# Changes to a minibinder against a DUF1828 domain-containing protein

The target is a DUF1828 domain-containing protein from Schleiferilactobacillus harbinensis.

Target sequence: MQTTFQFSCIDDSHIRFNTPLTAPYGDGITLLITAHDDDRFLVSDQGYTIWNLESRGISMTRSGSARFDQLQKIVHNNYADFDPATLNIFMAGTRAVLPTMINAVLNTVLTVSDFAFSKVFLPE

Starting minibinder: MKITKKEIKENAEGEKEYQLSLGNVIVSVKVDSSAFTPEFVLELFRRFIEKNPRVFELALKRVRGEQ

Computed backbone of the complex, before any changes:
Amino acid sequence: MQTTFQFSCIDDSHIRFNTPLTAPYGDGITLLITAHDDDRFLVSDQGYTIWNLESRGISMTRSGSARFDQLQKIVHNNYADFDPATLNIFMAGTRAVLPTMINAVLNTVLTVSDFAFSKVFLPE
Amino acid sequence: MKITKKEIKENAEGEKEYQLSLGNVIVSVKVDSSAFTPEFVLELFRRFIEKNPRVFELALKRVRGEQ
């Protein structure tokens, strides 16, 4: 029995990276990789992580809350970024940094998901 | 990480898929565009796994039924 990572084309500048890893909500973790001009790239979870948590009643984005503070710490510690308007967890950079960018966004998604569902982390 | 097998497959719709085996881990690449060649994407994956061997180990646990 084998396990599979998959890259698939969406269009000329976007590919989807499917992982066999699952978040606590049961879906496989998928990232979007976007190519921009000048050999620059963006890796994003398309906002899916935070959207799923909030749709399940786990608020991560209320300004001034402990959960939002922790989200920002997790994002910062993994060198990723968070956009509250789109809920994206993402990182931009050059071709040479792209493997690091995938690692940063994936680790952020995993850590945020673990925090949200772990009894070790206090709610709020 | 050593590549143990390379395959090129074609689906019913004529789309090509490049597959690499890395032990019990398969990497499937179904892209071929100006920004994302199969060769670039395979090298990207190799470097990604180098930087995060825990992702590879978690995937292996799934194969062994430990999760």

All structures here, and all verdicts on how a change affects binding, come from computation rather than measurement.

## p.Ile26Val

The change p.Ile26Val is predicted to leave binding about the same, so the starting design remains the template. In the binder's third strand, Ile26 touches target Gln2 and Thr4 and forms backbone hydrogen bonds with Thr3 and Phe5. The shorter valine loses Thr4 but keeps those bonds, suggesting that strand pairing matters more here than side-chain reach.

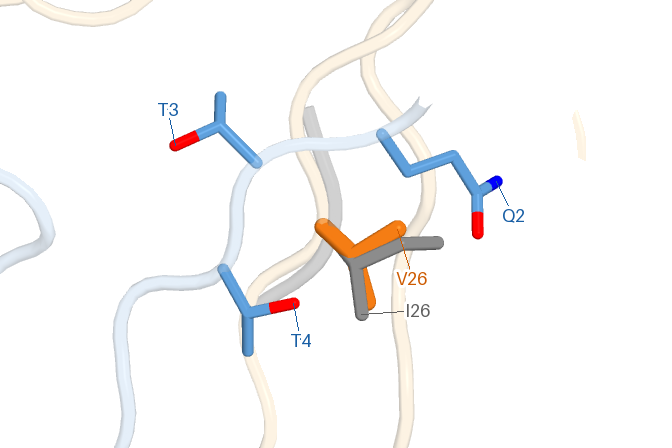
The change p.Ile26Val near target Gln2, Thr3 and Thr4, with the old side chain gray, the new one orange and target residues blue. Throughout, dashed lines are the polar contacts of just the one model drawn; only those that persist from model to model count as bonds in the text.

## p.Phe40Leu

With p.Phe40Leu, predicted binding is greatly impaired, and the mutant is dropped. Phe40, in the binder's first helix, rests against target Phe41, Arg95 and Leu98. The mutant cannot be placed reliably on the target, so its contacts are unknown. Leucine is also hydrophobic, but may not replace the ring's broad, flat surface.

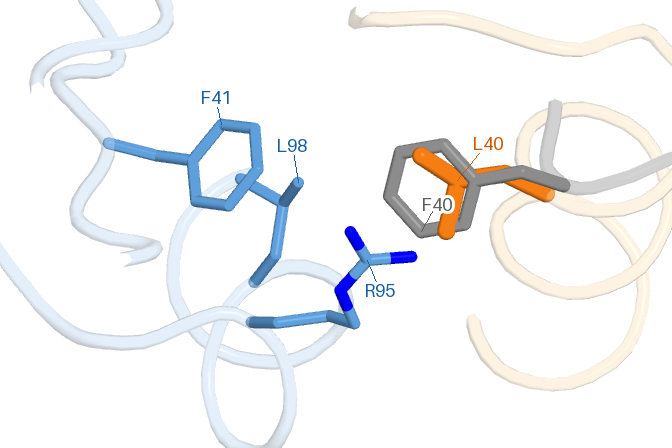
The change p.Phe40Leu beside target Phe41, Arg95 and Leu98.

## p.Phe48Tyr

The change p.Phe48Tyr is predicted to impair binding and is set aside. Further along the binder's first helix, Phe48 contacts target Phe17, Ile102, Asn103 and Leu106. Tyrosine gains Pro99 but loses Phe17 and Leu106. Its hydroxyl probably suits this hydrophobic site poorly and shifts the ring.

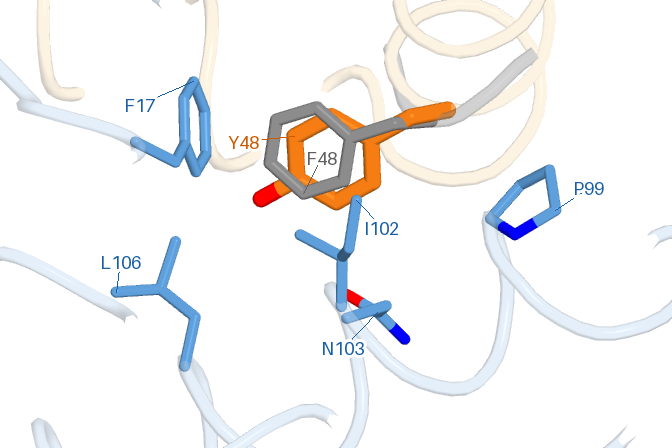
The change p.Phe48Tyr among target Phe17, Pro99, Ile102, Asn103 and Leu106.

## p.Lys30Arg

Predicted binding holds steady with p.Lys30Arg, and the template stands. At the end of the binder's third strand, Lys30 pairs through its backbone with target Phe7 and Cys9. Arginine preserves this pairing and the positive charge, and its added contact with target Ser8 brings no evident benefit.

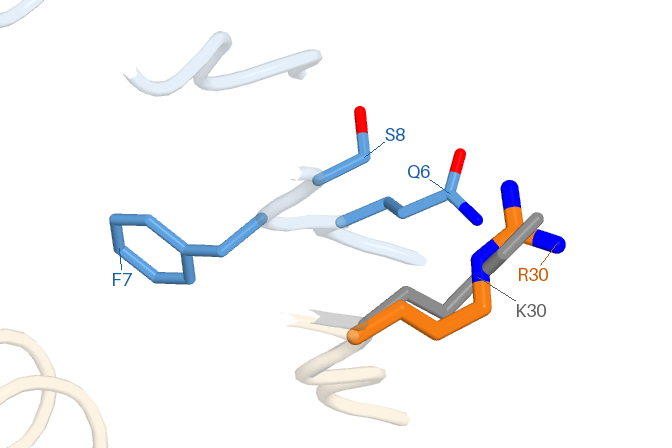
The change p.Lys30Arg alongside target Gln6, Phe7 and Ser8.

## p.Arg47Gln

The change p.Arg47Gln makes little difference to predicted binding and is not adopted. Both side chains reach from the binder's first helix to target Pro99. That contact evidently needs no positive charge.

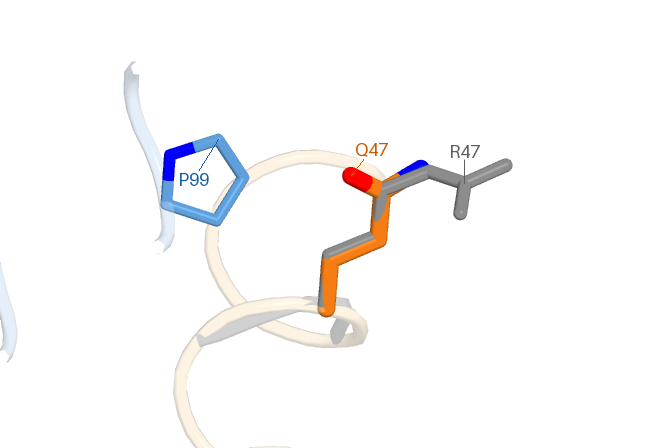
The change p.Arg47Gln next to target Pro99.

## p.Phe40Ile

The change p.Phe40Ile is predicted to impair binding severely and is discarded. As with leucine, no dependable bound arrangement emerges. Both aliphatic replacements thus suggest that the patch formed by target Phe41, Arg95 and Leu98 needs the size or shape of the binder's aromatic ring.

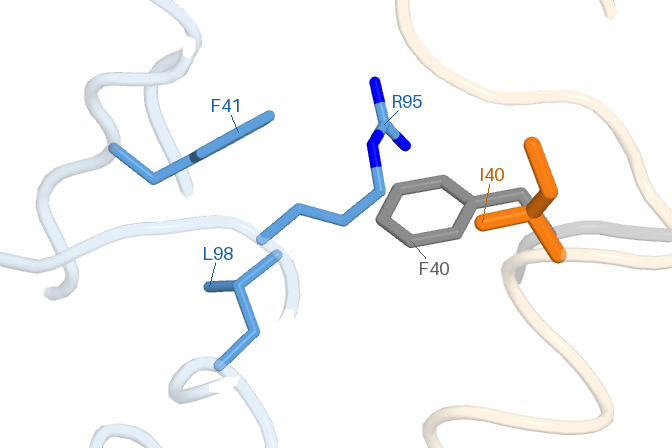
The change p.Phe40Ile beside target Phe41, Arg95 and Leu98.

## p.Val41Ile

Binding is predicted to be impaired by p.Val41Ile, so valine stays. Either residue in the binder's first helix touches target Phe7, but in the mutant, binder Ser33 loses its hydrogen bond to the backbone of target Asp12. The extra bulk may nudge the loop carrying Ser33 out of place.

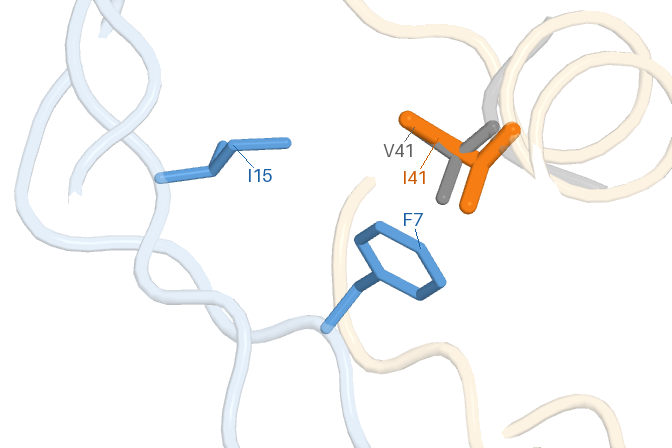
The change p.Val41Ile near target Phe7 and Ile15.

## p.Ser33Thr

The change p.Ser33Thr is predicted to improve binding, and this mutant becomes the template. In the binder loop after the third strand, threonine keeps serine's contact with target Asp12 and the hydrogen bond to its backbone. Binder Phe36 loses touch with target His14. These contacts do not explain the gain, though threonine's branched side chain may steady the loop.

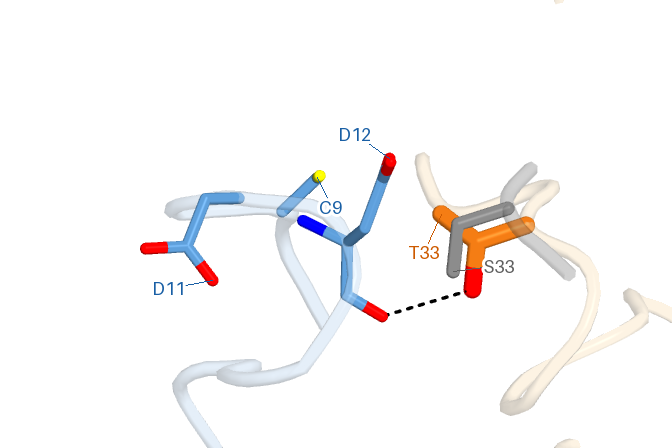
The change p.Ser33Thr near target Cys9, Asp11 and Asp12.

## p.Glu15Arg

For p.Glu15Arg, the prediction is impaired binding, and the template is retained. Neither residue, in the binder's second strand, makes a lasting contact with the target. Reversing the charge could affect the binder's own fold or longer-range electrostatics, but the interface offers no explanation.

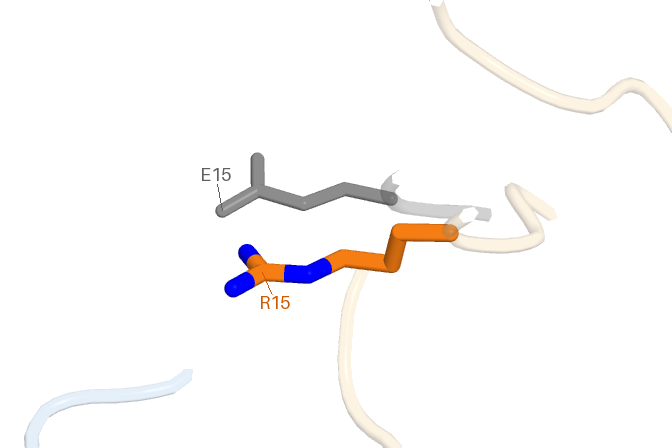
The change p.Glu15Arg, with no target residue near enough to be drawn.

## p.Asn24Ile and p.Leu58Gln

Together, p.Asn24Ile and p.Leu58Gln are predicted to impair binding, and neither is kept. Binder position 24, in the loop before the third strand, retains its backbone hydrogen bond to target Thr3. In the binder's second helix, Leu58 lies against target Leu21, whereas polar glutamine only grazes Leu21 and Leu110. Weaker hydrophobic packing is a plausible cause, but the two changes are not tested separately.

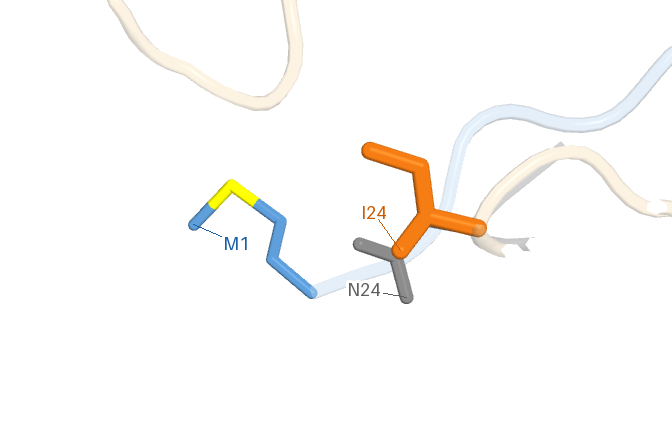
The change p.Asn24Ile near target Met1.

## p.Ala35Leu and p.Arg62Tyr

The mutant with p.Ala35Leu and p.Arg62Tyr is predicted to bind less well and is dropped. At binder loop position 35, leucine turns marginal contacts into packing against target Ser13 and Ala35, while binder Phe40 loses target Phe41. In the binder's second helix, Arg62 touches target Pro20 and hydrogen-bonds to its backbone, but tyrosine merely brushes it. Either change could be responsible.

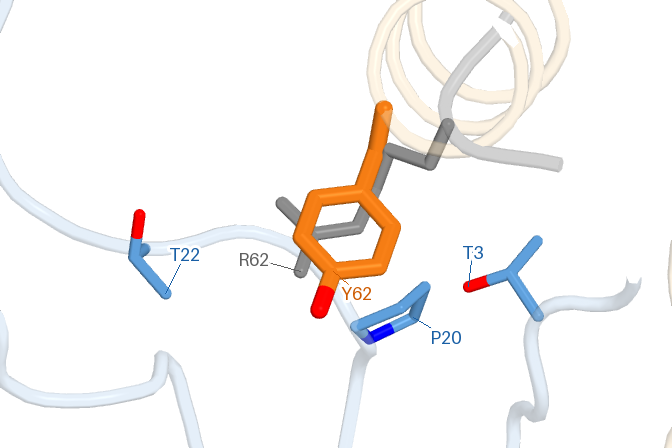
The change p.Arg62Tyr near target Thr3, Pro20 and Thr22.

## p.Ile26Thr and p.Phe36Tyr

Combining p.Ile26Thr with p.Phe36Tyr is predicted to impair binding sharply, so the template is unchanged. Binder Thr26 loses the backbone pairing with target Thr3 and Phe5. In the binder loop, Phe36 nestles among target Ser13, Ile15, Ile33, Ala35 and Phe41. Tyrosine keeps only Ile15 of these, moving toward Cys9 and Asp12 and hydrogen-bonding to the Asp12 backbone. Binder Val31 also loses target Phe7, Ser8 and Cys9. The added polar groups seem to unsettle both strand and loop, though the share of each change is unknown.

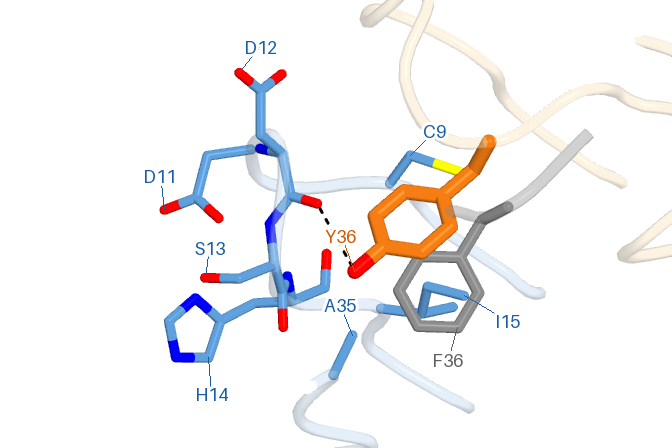
The change p.Phe36Tyr among target residues including Cys9, Asp12, Ser13, Ile15 and Ala35.

## p.Lys30Leu and p.Val41Ile

The pair p.Lys30Leu and p.Val41Ile is predicted to impair binding and is not carried forward. Binder Leu30 touches target Ser8 and keeps the backbone bond to Phe7, but loses that to Cys9. Binder Ile41 still meets target Phe7, and the hydrogen bond from binder position 33 to target Asp12 again disappears. Since p.Val41Ile alone had this effect earlier, it is the likelier cause.

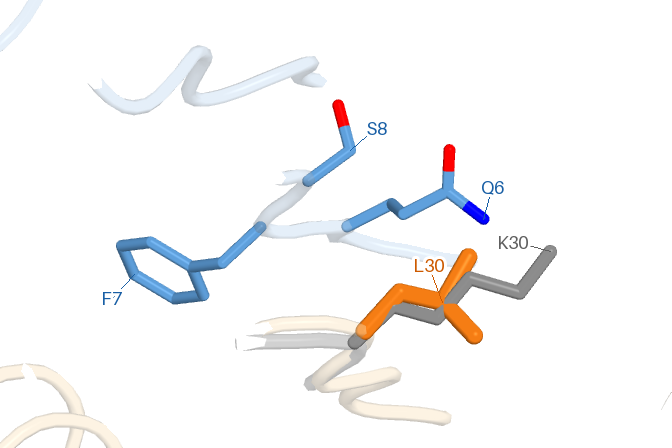
The change p.Lys30Leu alongside target Gln6, Phe7 and Ser8.

## p.Lys30Val

On its own, p.Lys30Val is predicted to preserve binding, and the template stays as it is. Valine, a good strand former, maintains the backbone bonds to target Phe7 and Cys9. Binder Val29 gains contact with target Phe7, while binder Lys51 loses target Thr100. Position 30 appears to contribute mainly through its backbone.

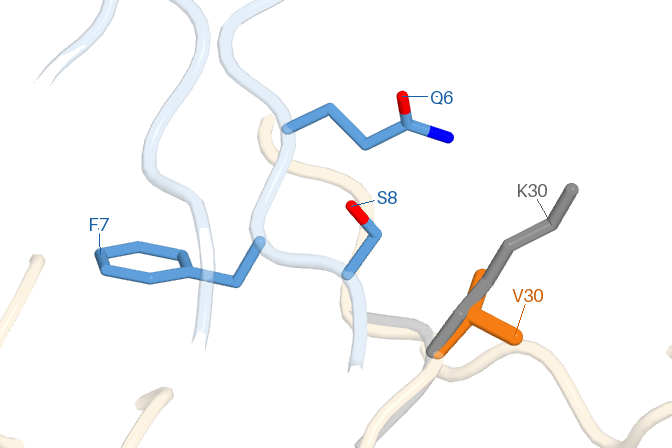
The change p.Lys30Val alongside target Gln6, Phe7 and Ser8.

## p.Lys30Val and p.Arg62Ile

Making p.Lys30Val together with p.Arg62Ile is predicted to improve binding, and both enter the template. Binder Ile62 gives up arginine's hydrogen bond to target Pro20 but fits against Thr3, Pro20 and Leu21. Binder Arg54 gains a hydrogen bond to target Thr111, while binder Val30 keeps its backbone bond to target Phe7 and loses that to Cys9.

Because p.Lys30Val alone was neutral, the gain probably comes from Ile62, possibly helped by the pairing. A compact hydrophobic side chain seems to suit the target's proline and leucine better than a long charged one.

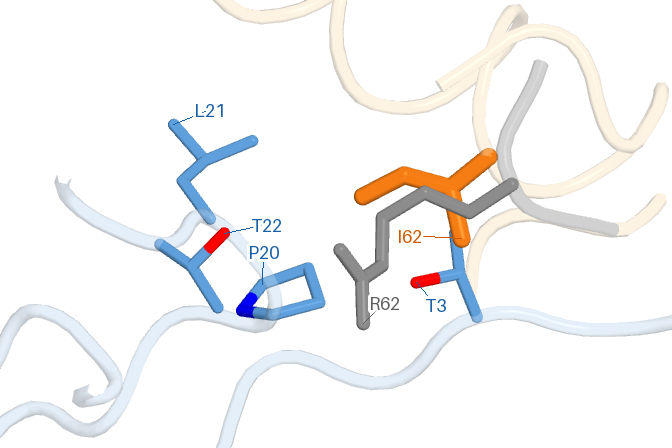
The change p.Arg62Ile near target Thr3, Pro20, Leu21 and Thr22.

## p.Glu15Arg and p.Leu58Lys

With p.Glu15Arg and p.Leu58Lys, predicted binding is impaired, and both are discarded. Binder Arg15 again stays clear of the target. Binder Leu58 contacts target Leu21 and Leu110 in this template, whereas lysine only skims Leu21. A charge seems ill suited between these leucines, but p.Glu15Arg was already unfavorable alone, so the cost of Lys58 is uncertain.

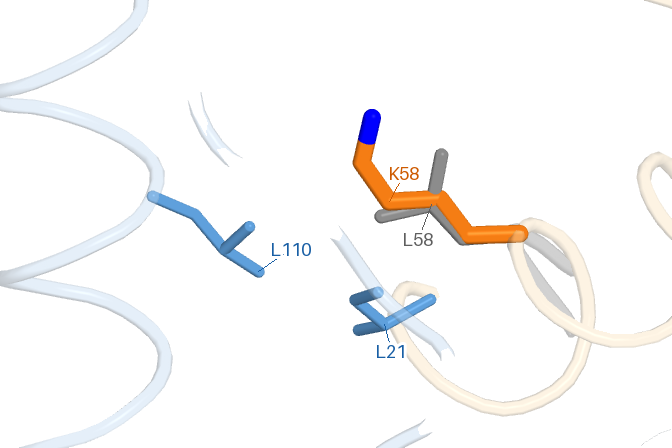
The change p.Leu58Lys near target Leu21 and Leu110.

## p.Arg54Asn

The change p.Arg54Asn is predicted to impair binding heavily, so arginine stays. From the binder's second helix, Arg54 lies along target Leu110, hydrogen-bonds to Thr111 and forms a salt bridge with Asp114. Short, neutral asparagine sustains none of these contacts, suggesting that reach and charge both matter. Binder Asn24 also loses target Met1 and Gln2, and binder Val27 loses target Phe5.

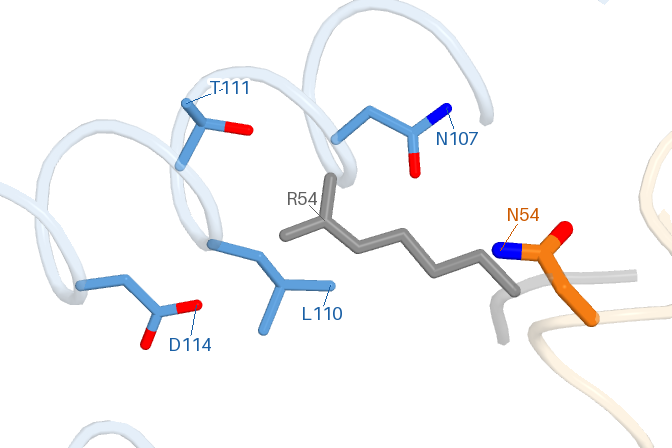
The change p.Arg54Asn facing target Asn107, Leu110, Thr111 and Asp114.

## p.Phe45Glu

A large loss of binding is predicted for p.Phe45Glu, and the template is kept. Phe45, in the binder's first helix, joins an aromatic cluster with target Phe5, Phe7 and Phe17. With glutamate, the binder's position on the target becomes uncertain. Removing the ring and burying a charge among these phenylalanines would probably both be costly.

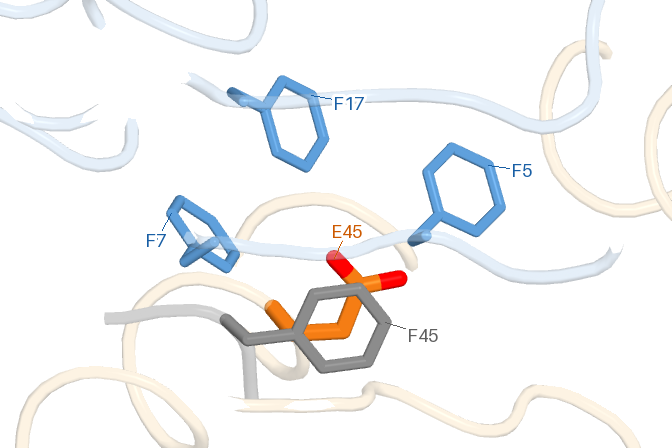
The change p.Phe45Glu among target Phe5, Phe7 and Phe17.

## p.Leu44Val

The change p.Leu44Val is predicted to improve binding and is carried forward. In the binder's first helix, Leu44 contacts target Leu98, Pro99 and Ile102. Valine keeps Leu98 and Pro99 but loses Ile102, and binder Leu58 loses target Leu110. These losses do not explain the gain, although a smaller side chain may let the helix settle more comfortably.

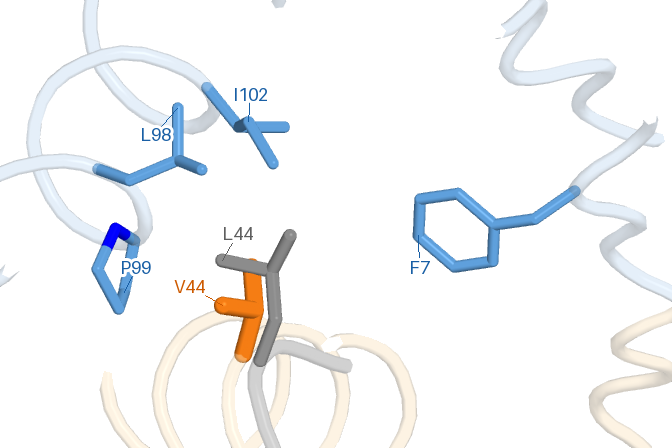
The change p.Leu44Val near target Phe7, Leu98, Pro99 and Ile102.

## The resulting design

The best design overall carries p.Lys30Val, p.Ser33Thr, p.Leu44Val and p.Arg62Ile. It is predicted to bind far better than the starting design, and its interface is modelled with confidence.

Final sequence: MKITKKEIKENAEGEKEYQLSLGNVIVSVVVDTSAFTPEFVLEVFRRFIEKNPRVFELALKIVRGEQ

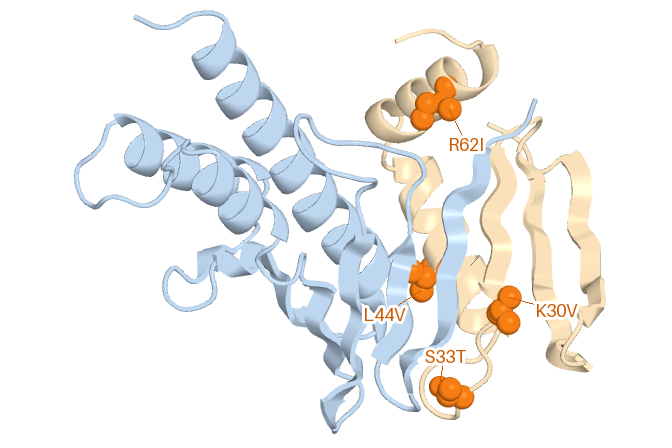
The whole final complex, with the target pale blue, the binder pale orange and the side chains that differ from the start as orange spheres.

## What this target wants from a binder

The predictions favor a binder strand, at positions 24 to 30, whose backbone pairs with target Thr3, Phe5 and Phe7. Side chains have some freedom here: isoleucine or valine serves at 26, and lysine, arginine or valine at 30.

Beside this strand, they favor phenylalanines on the target's hydrophobic surface: binder Phe40 against target Phe41 and Leu98, binder Phe45 against target Phe5, Phe7 and Phe17, and binder Phe48 against target Ile102 and Leu106. Binder Phe36 also looks worth keeping, though it is changed only in a pair. Small valines are preferred at binder positions 41 and 44, and threonine at 33, bonded to the backbone of target Asp12.

In the binder's second helix, the predictions favor arginine at 54 to reach target Thr111 and Asp114, isoleucine at 62 against target Pro20 and Leu21, and, less certainly, leucine at 58. They argue against aliphatic replacements at binder position 40, hydroxyls or charges in the aromatic core, extra bulk at 41, a short neutral residue at 54, and arginine at 15, even though that position lies outside the interface.